Antibody Fv variants against ThiS

The target is the thiamine biosynthesis protein ThiS from Verrucomicrobiota.

Target sequence: MKTVTVNGQPREVAASTAAELVEELGLPAPTVLVEINGKALHRSEWPTEAISEGGVIEILRVSAGG

Starting Fv, with VH and VL each numbered sequentially: VH: EVQLVQSGAELKKPGESLKISCKASGYSSDDYFFVWVRQMPGEGLEWMGSIYLGDSIARYSLSFEGRVTFSVDKSTTTAYLQWSSLKVSDSAIYYCARIVPSPSYENPLDPWGQGTLVTVSS VL: DIVMTQSPSSLSASVGDRVTITCRASQSTSGSLNWYQQKPGKAPKVLIYATDKLQSGIPSRFSGSGSGSHFTLTISSLQPEDFATYYCQERRSFFGFTFGQGTKVEIK

Here is the predicted structure of the unmutated complex.
Amino acid sequence: MKTVTVNGQPREVAASTAAELVEELGLPAPTVLVEINGKALHRSEWPTEAISEGGVIEILRVSAGG
Amino acid sequence: EVQLVQSGAELKKPGESLKISCKASGYSSDDYFFVWVRQMPGEGLEWMGSIYLGDSIARYSLSFEGRVTFSVDKSTTTAYLQWSSLKVSDSAIYYCARIVPSPSYENPLDPWGQGTLVTVSS
Amino acid sequence: DIVMTQSPSSLSASVGDRVTITCRASQSTSGSLNWYQQKPGKAPKVLIYATDKLQSGIPSRFSGSGSGSHFTLTISSLQPEDFATYYCQERRSFFGFTFGQGTKVEIK
Repeated sequence: MKTVTVNGQPREVAASTAAELVEELGLPAPTVLVEINGKALHRSEWPTEAISEGGVIEILRVSAGG
Repeated sequence: EVQLVQSGAELKKPGESLKISCKASGYSSDDYFFVWVRQMPGEGLEWMGSIYLGDSIARYSLSFEGRVTFSVDKSTTTAYLQWSSLKVSDSAIYYCARIVPSPSYENPLDPWGQGTLVTVSS
Repeated sequence: DIVMTQSPSSLSASVGDRVTITCRASQSTSGSLNWYQQKPGKAPKVLIYATDKLQSGIPSRFSGSGSGSHFTLTISSLQPEDFATYYCQERRSFFGFTFGQGTKVEIK
């Protein structure tokens, strides 16, 4: 378990990667954007981008429009 | 089409407060950011910060954090830039612009407002 | 912390000349690079987005290229209305942006 910040709030997570984090948080992956430590991630980077202790994560949930 | 119309030029004295506006029209969603950019006389473009219309949460560049406040009014689709106490060094043109988030992060700042000239002098 | 450095800072050229402006990032960027044109007294406008994509309504004499840390804007045949300052802009964060310092293009 790691302590990270998600959208300004402390959270303990088991995820090792951004992809695992999106899944752990139960988020609908097609509608979210992820930034870790000030770096916006392309979706292709999610499986390999590591989650570290004290990581700062921003998640933006984008509506499908309409 | 989306248009951004900014409030008019301001002439202020040091220590006065100021709130300038950027009104968006011609859109159908709230999935975009208002972005504030400063241009000092004869200088380049500086990103000040951004505010997401969808959640009203602002992010500031380090140079501007604690020095200005961003806000939005969703009902009028208007963004605001505020100073609590102006300095002479705040004299500049202030632009607002829009960016639409996307998974590819490829969208540019488009459109831009026409700019608001702020002059602060004794 | 990414610094965007444009070269040259200014240039003078004749109508019809091919003009190349470069933009270098202090580290490789994961985002795309955009180019803006600003004329005196006017707001900037986008020319090129996503490194090499031409914005609708922009003349085809403008083109962009590059990757990683090195990017170029090219004007294939300079026109009198191309007097302006040109800015590159990098996006590392979906909240934050970094502009190059600008390149002023003047006609001889």

Every structure and outcome here is a computed prediction, and none has been measured.

Variant 1. VH Phe33Thr/Tyr52Gly/Tyr105Ser ranks worse than the starting design. In the starting design, VH Phe33 and Tyr52 lie against target Leu60, while VH Tyr105 covers target Ala40, Leu41 and His42 and hydrogen-bonds to the Leu41 backbone. The variant has no reliable pose. Stripping away so much aromatic surface is a plausible cause, though no one mutation can be blamed.

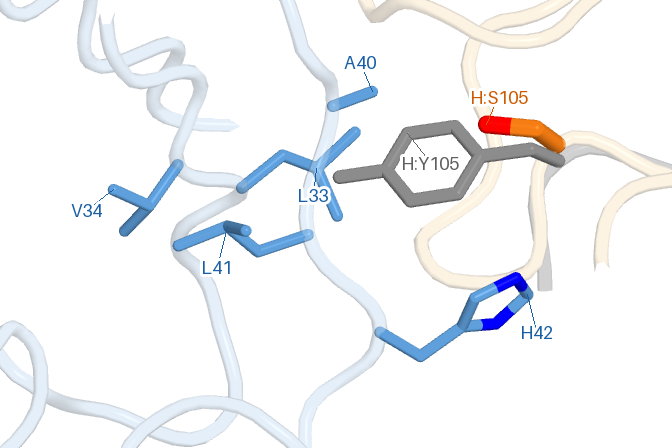
VH Tyr105Ser, overlaid on the earlier pose near target Ala40, Leu41 and His42, with the old side chain gray, the new one orange and target residues blue. Here and below, any dashes link polar atoms that lie close in one sampled model; the text goes by what most predictions agree on, which may be fewer bonds.

Variant 2. VH Tyr105Phe, in CDR-H3, leaves the ranking about level. The ring still rests on target Ala40, Leu41 and His42, but the hydrogen bond disappears, and VL Phe94 loses touch with target Glu58 and Leu60. The hydroxyl therefore seems dispensable. The starting design remains the running best.

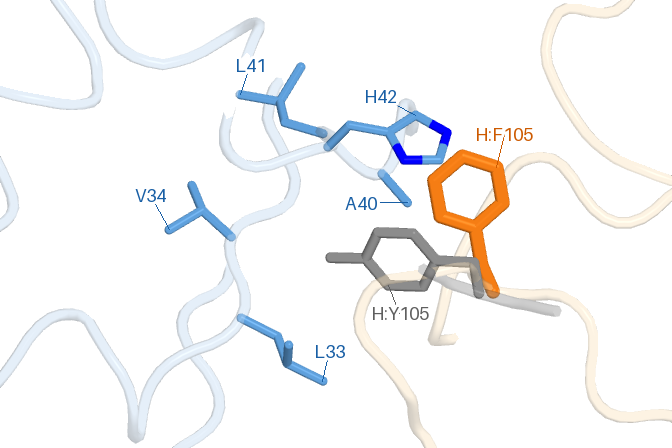
VH Tyr105Phe beside target Ala40, Leu41 and His42.

Variant 3. With VL Phe94Asn, the design ranks worse. This CDR-L3 phenylalanine spans target Val34, Glu35, Glu58 and Leu60 on the strands, plus Ala40 in a loop. A small polar amide probably cannot cover that patch, and the complex is no longer placed with confidence.

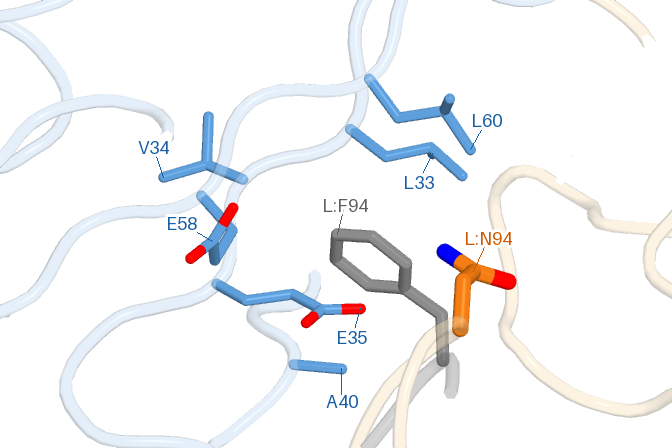
VL Phe94Asn with target Val34, Glu35, Ala40, Glu58 and Leu60.

Variant 4. VH Asp31Pro/VL Phe94Lys ranks worse. VH Asp31, in CDR-H1, touches target Val62 and Ser63 and hydrogen-bonds to the Ser63 backbone, a bond that proline's side chain cannot make. Lysine might seem suited to target Glu35 and Glu58, but it lacks the flat face of VL Phe94. No dependable pose emerges, and either mutation could be responsible.

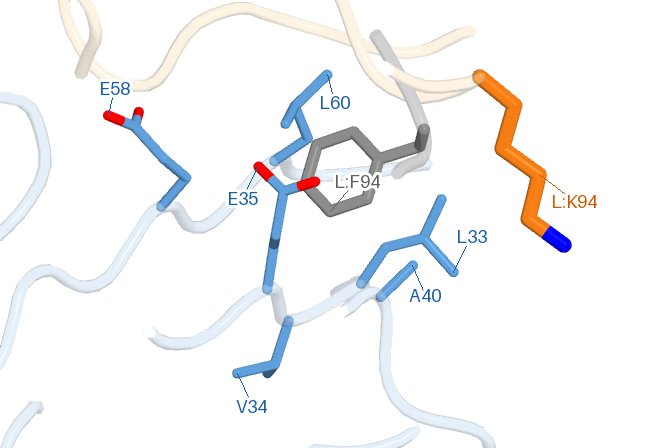
VL Phe94Lys with target Val34, Glu35, Glu58 and Leu60.

Variant 5. VH Tyr105Trp/VL Phe94Tyr makes little difference to the ranking. VH Trp105 keeps only the contact with target Ala40, and VL Tyr94 trades the broad phenylalanine footprint for target Leu33. The thinner contacts do not explain the unchanged rank, though both sites appear to tolerate another aromatic ring. Neither mutation is kept.

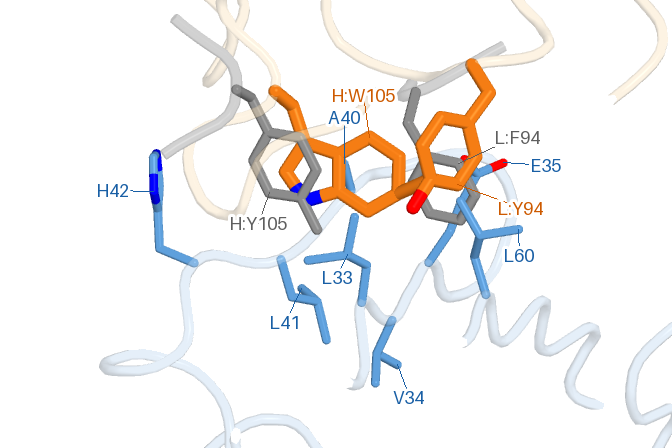
VL Phe94Tyr and VH Tyr105Trp near target Leu33, Ala40, His42 and Leu60.

Variant 6. VH Asp55Glu/Ser104Thr ranks better and becomes the running best. VH Asp55, in CDR-H2, has no stable contact, whereas the longer glutamate just reaches target Ile59, Leu60 and Arg61. In CDR-H3, VH Ser104 only grazes target His42, but threonine hydrogen-bonds to it through its own backbone, perhaps because branching steadies the loop. These gains seem to outweigh VH Asp31 losing its contact with target Val62 and its bond to the Ser63 backbone. The credit belongs to the pair.

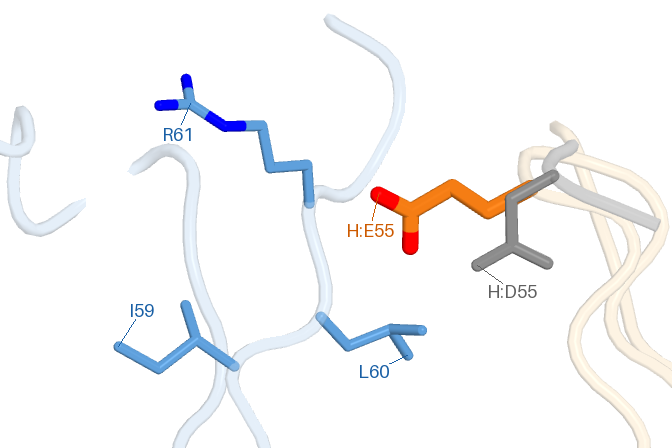
VH Asp55Glu beside target Ile59, Leu60 and Arg61.

Variant 7. VH Arg59Thr/VL Ser93Arg ranks far worse than the new running best, and its pose is uncertain. Threonine cannot reproduce the salt bridge from VH Arg59 to target Glu58. VL Ser93 sits lightly against target Glu35, Gly38 and Ala40, where arginine may be too bulky. The two effects cannot be separated.

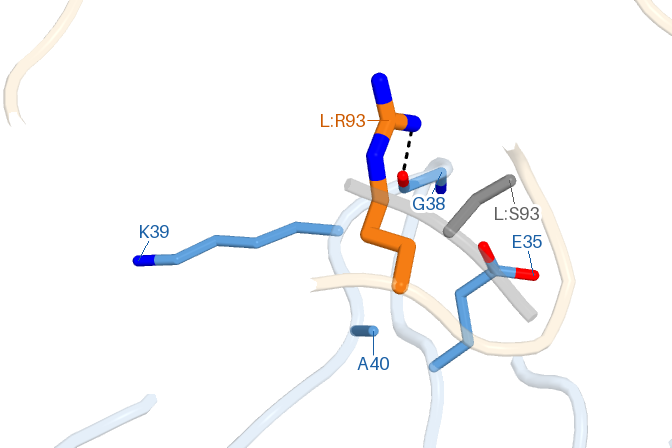
VL Ser93Arg with target Glu35, Gly38, Lys39 and Ala40.

Variant 8. VH Val100Gly, in CDR-H3, ranks far worse. The valine makes no persistent contact with the target, yet without it the prediction finds no convincing pose. The effect is presumably indirect: glycine removes packing and adds flexibility, which may unsettle the loop that presents VH Pro103 and Tyr105.

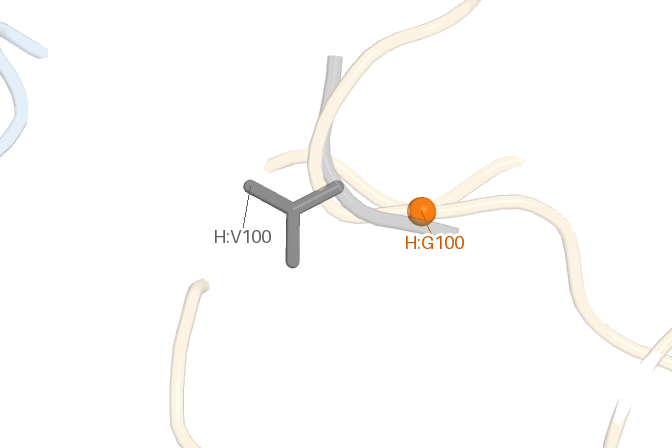
VH Val100Gly, with no target residue close enough to draw.

Variant 9. The combination VH Leu53Pro/VH Ser102Gly/VL Ser93Gly ranks worse. VH Leu53 has no steady contact, VH Ser102 brushes target Leu33, and VL Ser93 skims target Glu35, Gly38 and Ala40. Little direct contact is at stake, so the loss of a reliable pose may reflect altered loop shapes, since proline restricts a backbone and glycine loosens it.

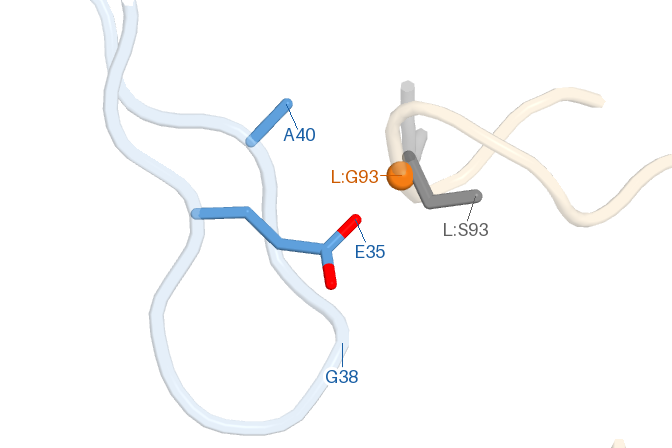
VL Ser93Gly near target Glu35, Gly38 and Ala40.

Variant 10. For VH Ser29Leu/VL Ser93Pro, the ranking is far worse, with no trustworthy pose. VH Ser29 has only a glancing contact with target Ser63. Proline at VL 93 could distort the backbone between VL Arg92, which makes a backbone hydrogen bond with target Ala40, and VL Phe94. Every replacement of VL Ser93 so far accompanies a drop, but none is tested alone.

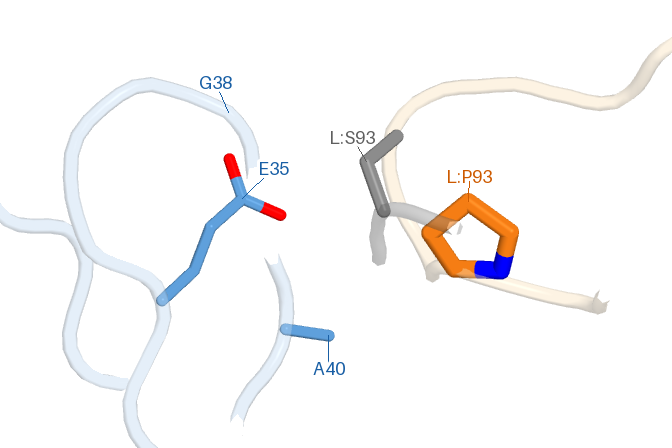
VL Ser93Pro, overlaid on the earlier pose near target Glu35, Gly38 and Ala40.

Variant 11. VH Gly54Arg ranks better and joins the running best. The CDR-H2 glycine makes no lasting contact, while arginine hydrogen-bonds to target Ser63 and the backbone of Val62. Its neighbors engage too: VH Asp31 gains a hydrogen bond to target Ser63, and VH Glu55 gains one to the Arg61 backbone. A long side chain rich in hydrogen-bond donors appears well suited to this stretch near the target's C-terminus.

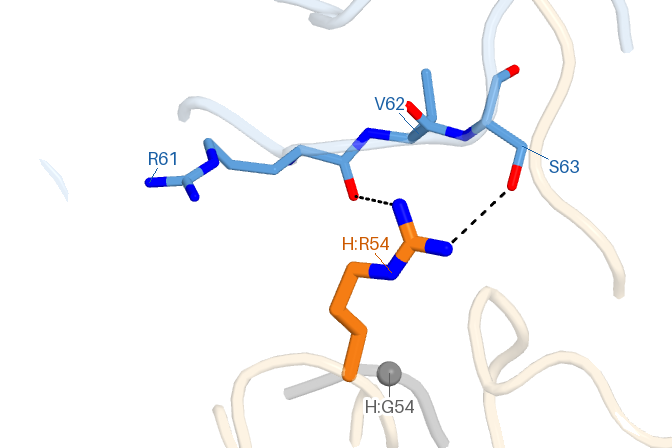
VH Gly54Arg beside target Arg61, Val62 and Ser63.

Variant 12. VH Asp30Thr/Phe33Ile/Pro101Val ranks better, and all three mutations are carried forward. VH 30 has no steady contact before or after. VH Ile33 gives up the ring's packing on target Leu60, and VH Val101 exchanges proline's contact with target Val62 for a light touch across Leu33, Leu60 and Val62. Elsewhere, VL Phe95 now meets target Leu60, VH Asp31 regains Val62, and the bond from the VH Thr104 backbone to His42 returns. VH Pro103 loses target Arg43, and VL Phe94 loses Ile59. The benefit may come from repacking around the hydrophobic strand residues, with no single mutation isolated.

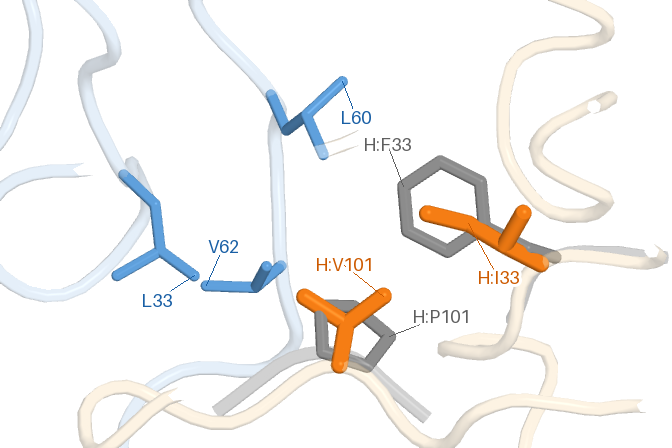
VH Pro101Val and Phe33Ile with target Leu33, Leu60 and Val62.

Variant 13. VH Asp31Ala/Ser102Gly/Tyr105Glu ranks far worse and cannot be placed reliably. Alanine removes the carboxylate with which VH Asp31 bonds to target Ser63, and glycine may loosen CDR-H3 beside target Leu33. Glutamate puts a charge where the VH Tyr105 ring covers target Leu33, Ala40, Leu41 and His42. The drop is consistent with a preference for an aromatic there, although the other mutations may contribute.

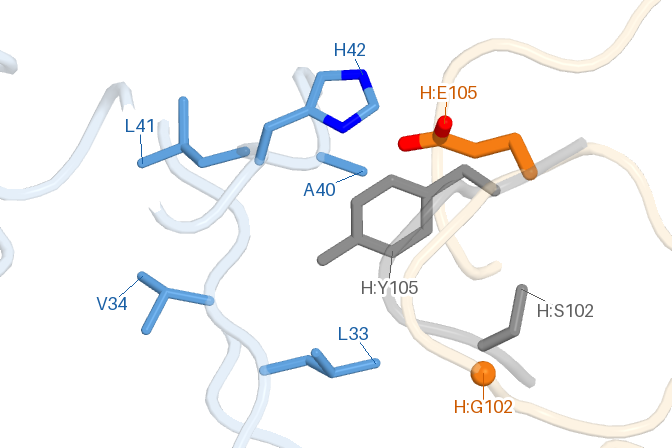
VH Tyr105Glu and Ser102Gly near target Leu33, Ala40, Leu41 and His42.

Variant 14. With VH Ser29Phe/Ile99Gly, the design ranks worse. Neither position holds a contact with the target in either form. VH Val101 settles onto target Leu60 and VL Ser93 leaves target Gly38, shifts that do not readily explain the result. Glycine at the base of CDR-H3 may weaken the loop's support.

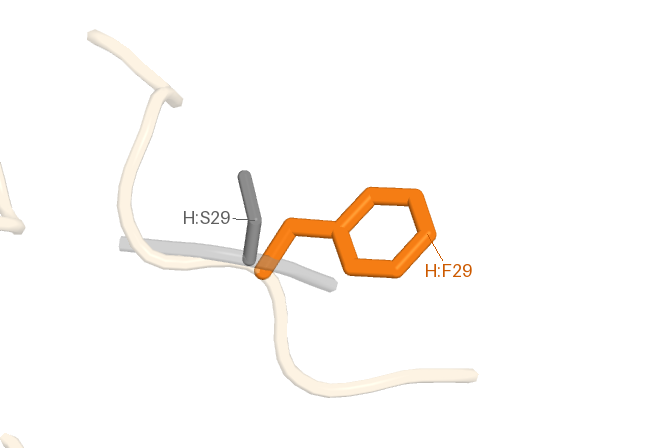
VH Ser29Phe, with no target residue near enough to show.

Variant 15. VH Arg54Phe/Val101Pro/Leu109Met ranks far worse. VH Arg54 lies against target Val62 and hydrogen-bonds to Ser63, whereas phenylalanine only grazes Arg61. The restored VH Pro101 retains just a faint contact with target Leu33, VH 109 stays out of contact, and VH Asp31 loses target Val62. Losing the arginine is a likely contributor, given variant 11, but it is not isolated here.

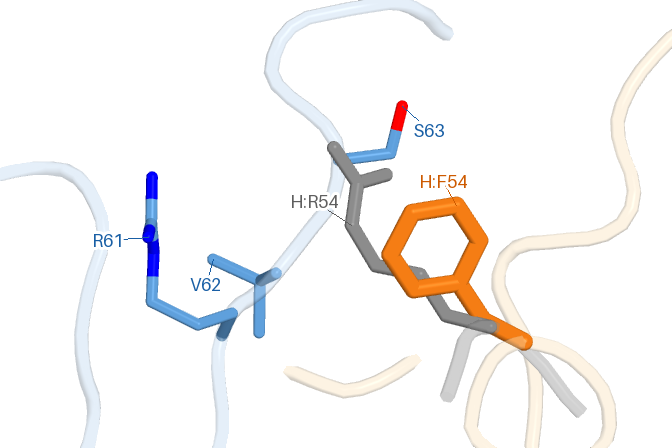
VH Arg54Phe beside target Arg61, Val62 and Ser63.

The best design overall is variant 12, which carries VH Asp30Thr/Phe33Ile/Gly54Arg/Asp55Glu/Pro101Val/Ser104Thr with VL unchanged. It ranks far better than the start, and its interface is predicted with confidence.

Final sequence: VH: EVQLVQSGAELKKPGESLKISCKASGYSSTDYIFVWVRQMPGEGLEWMGSIYLRESIARYSLSFEGRVTFSVDKSTTTAYLQWSSLKVSDSAIYYCARIVVSPTYENPLDPWGQGTLVTVSS VL: DIVMTQSPSSLSASVGDRVTITCRASQSTSGSLNWYQQKPGKAPKVLIYATDKLQSGIPSRFSGSGSGSHFTLTISSLQPEDFATYYCQERRSFFGFTFGQGTKVEIK

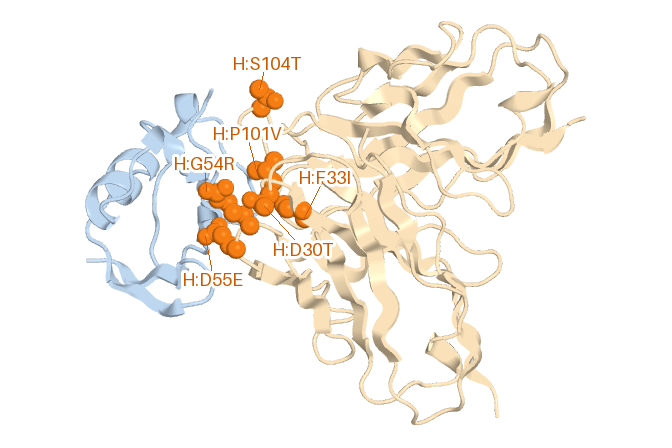
The final complex, with the target pale blue, the binder pale orange and the side chains that differ from the start shown as orange spheres.

The predictions favor a binder that covers the target's strands with nonpolar side chains. VL Phe94 is central, spanning target Leu33, Val34, Glu35, Ala40, Glu58 and Leu60. VH Tyr52 and VL Phe95 add cover for Leu60, and VH Pro103 for Leu33. Over target Ala40 to His42, VH 105 appears to need an aromatic ring but not its hydroxyl.

Around this core, the favored contacts are polar. VH Arg54 and Asp31 hydrogen-bond to target Ser63, VH Glu55 and Tyr52 bond to the Arg61 backbone, and VH Arg59 pairs with Glu58. The backbones of VL Arg92 and VH Thr104 engage target Ala40 and His42, respectively.

The predictions argue most directly against asparagine at VL 94 and glycine at VH 100. On weaker evidence from combined mutations, they also discourage small or charged residues at VH 105, lysine at VL 94, further glycines in CDR-H3, and replacing VL Ser93 or VH Asp31, Arg54 or Arg59.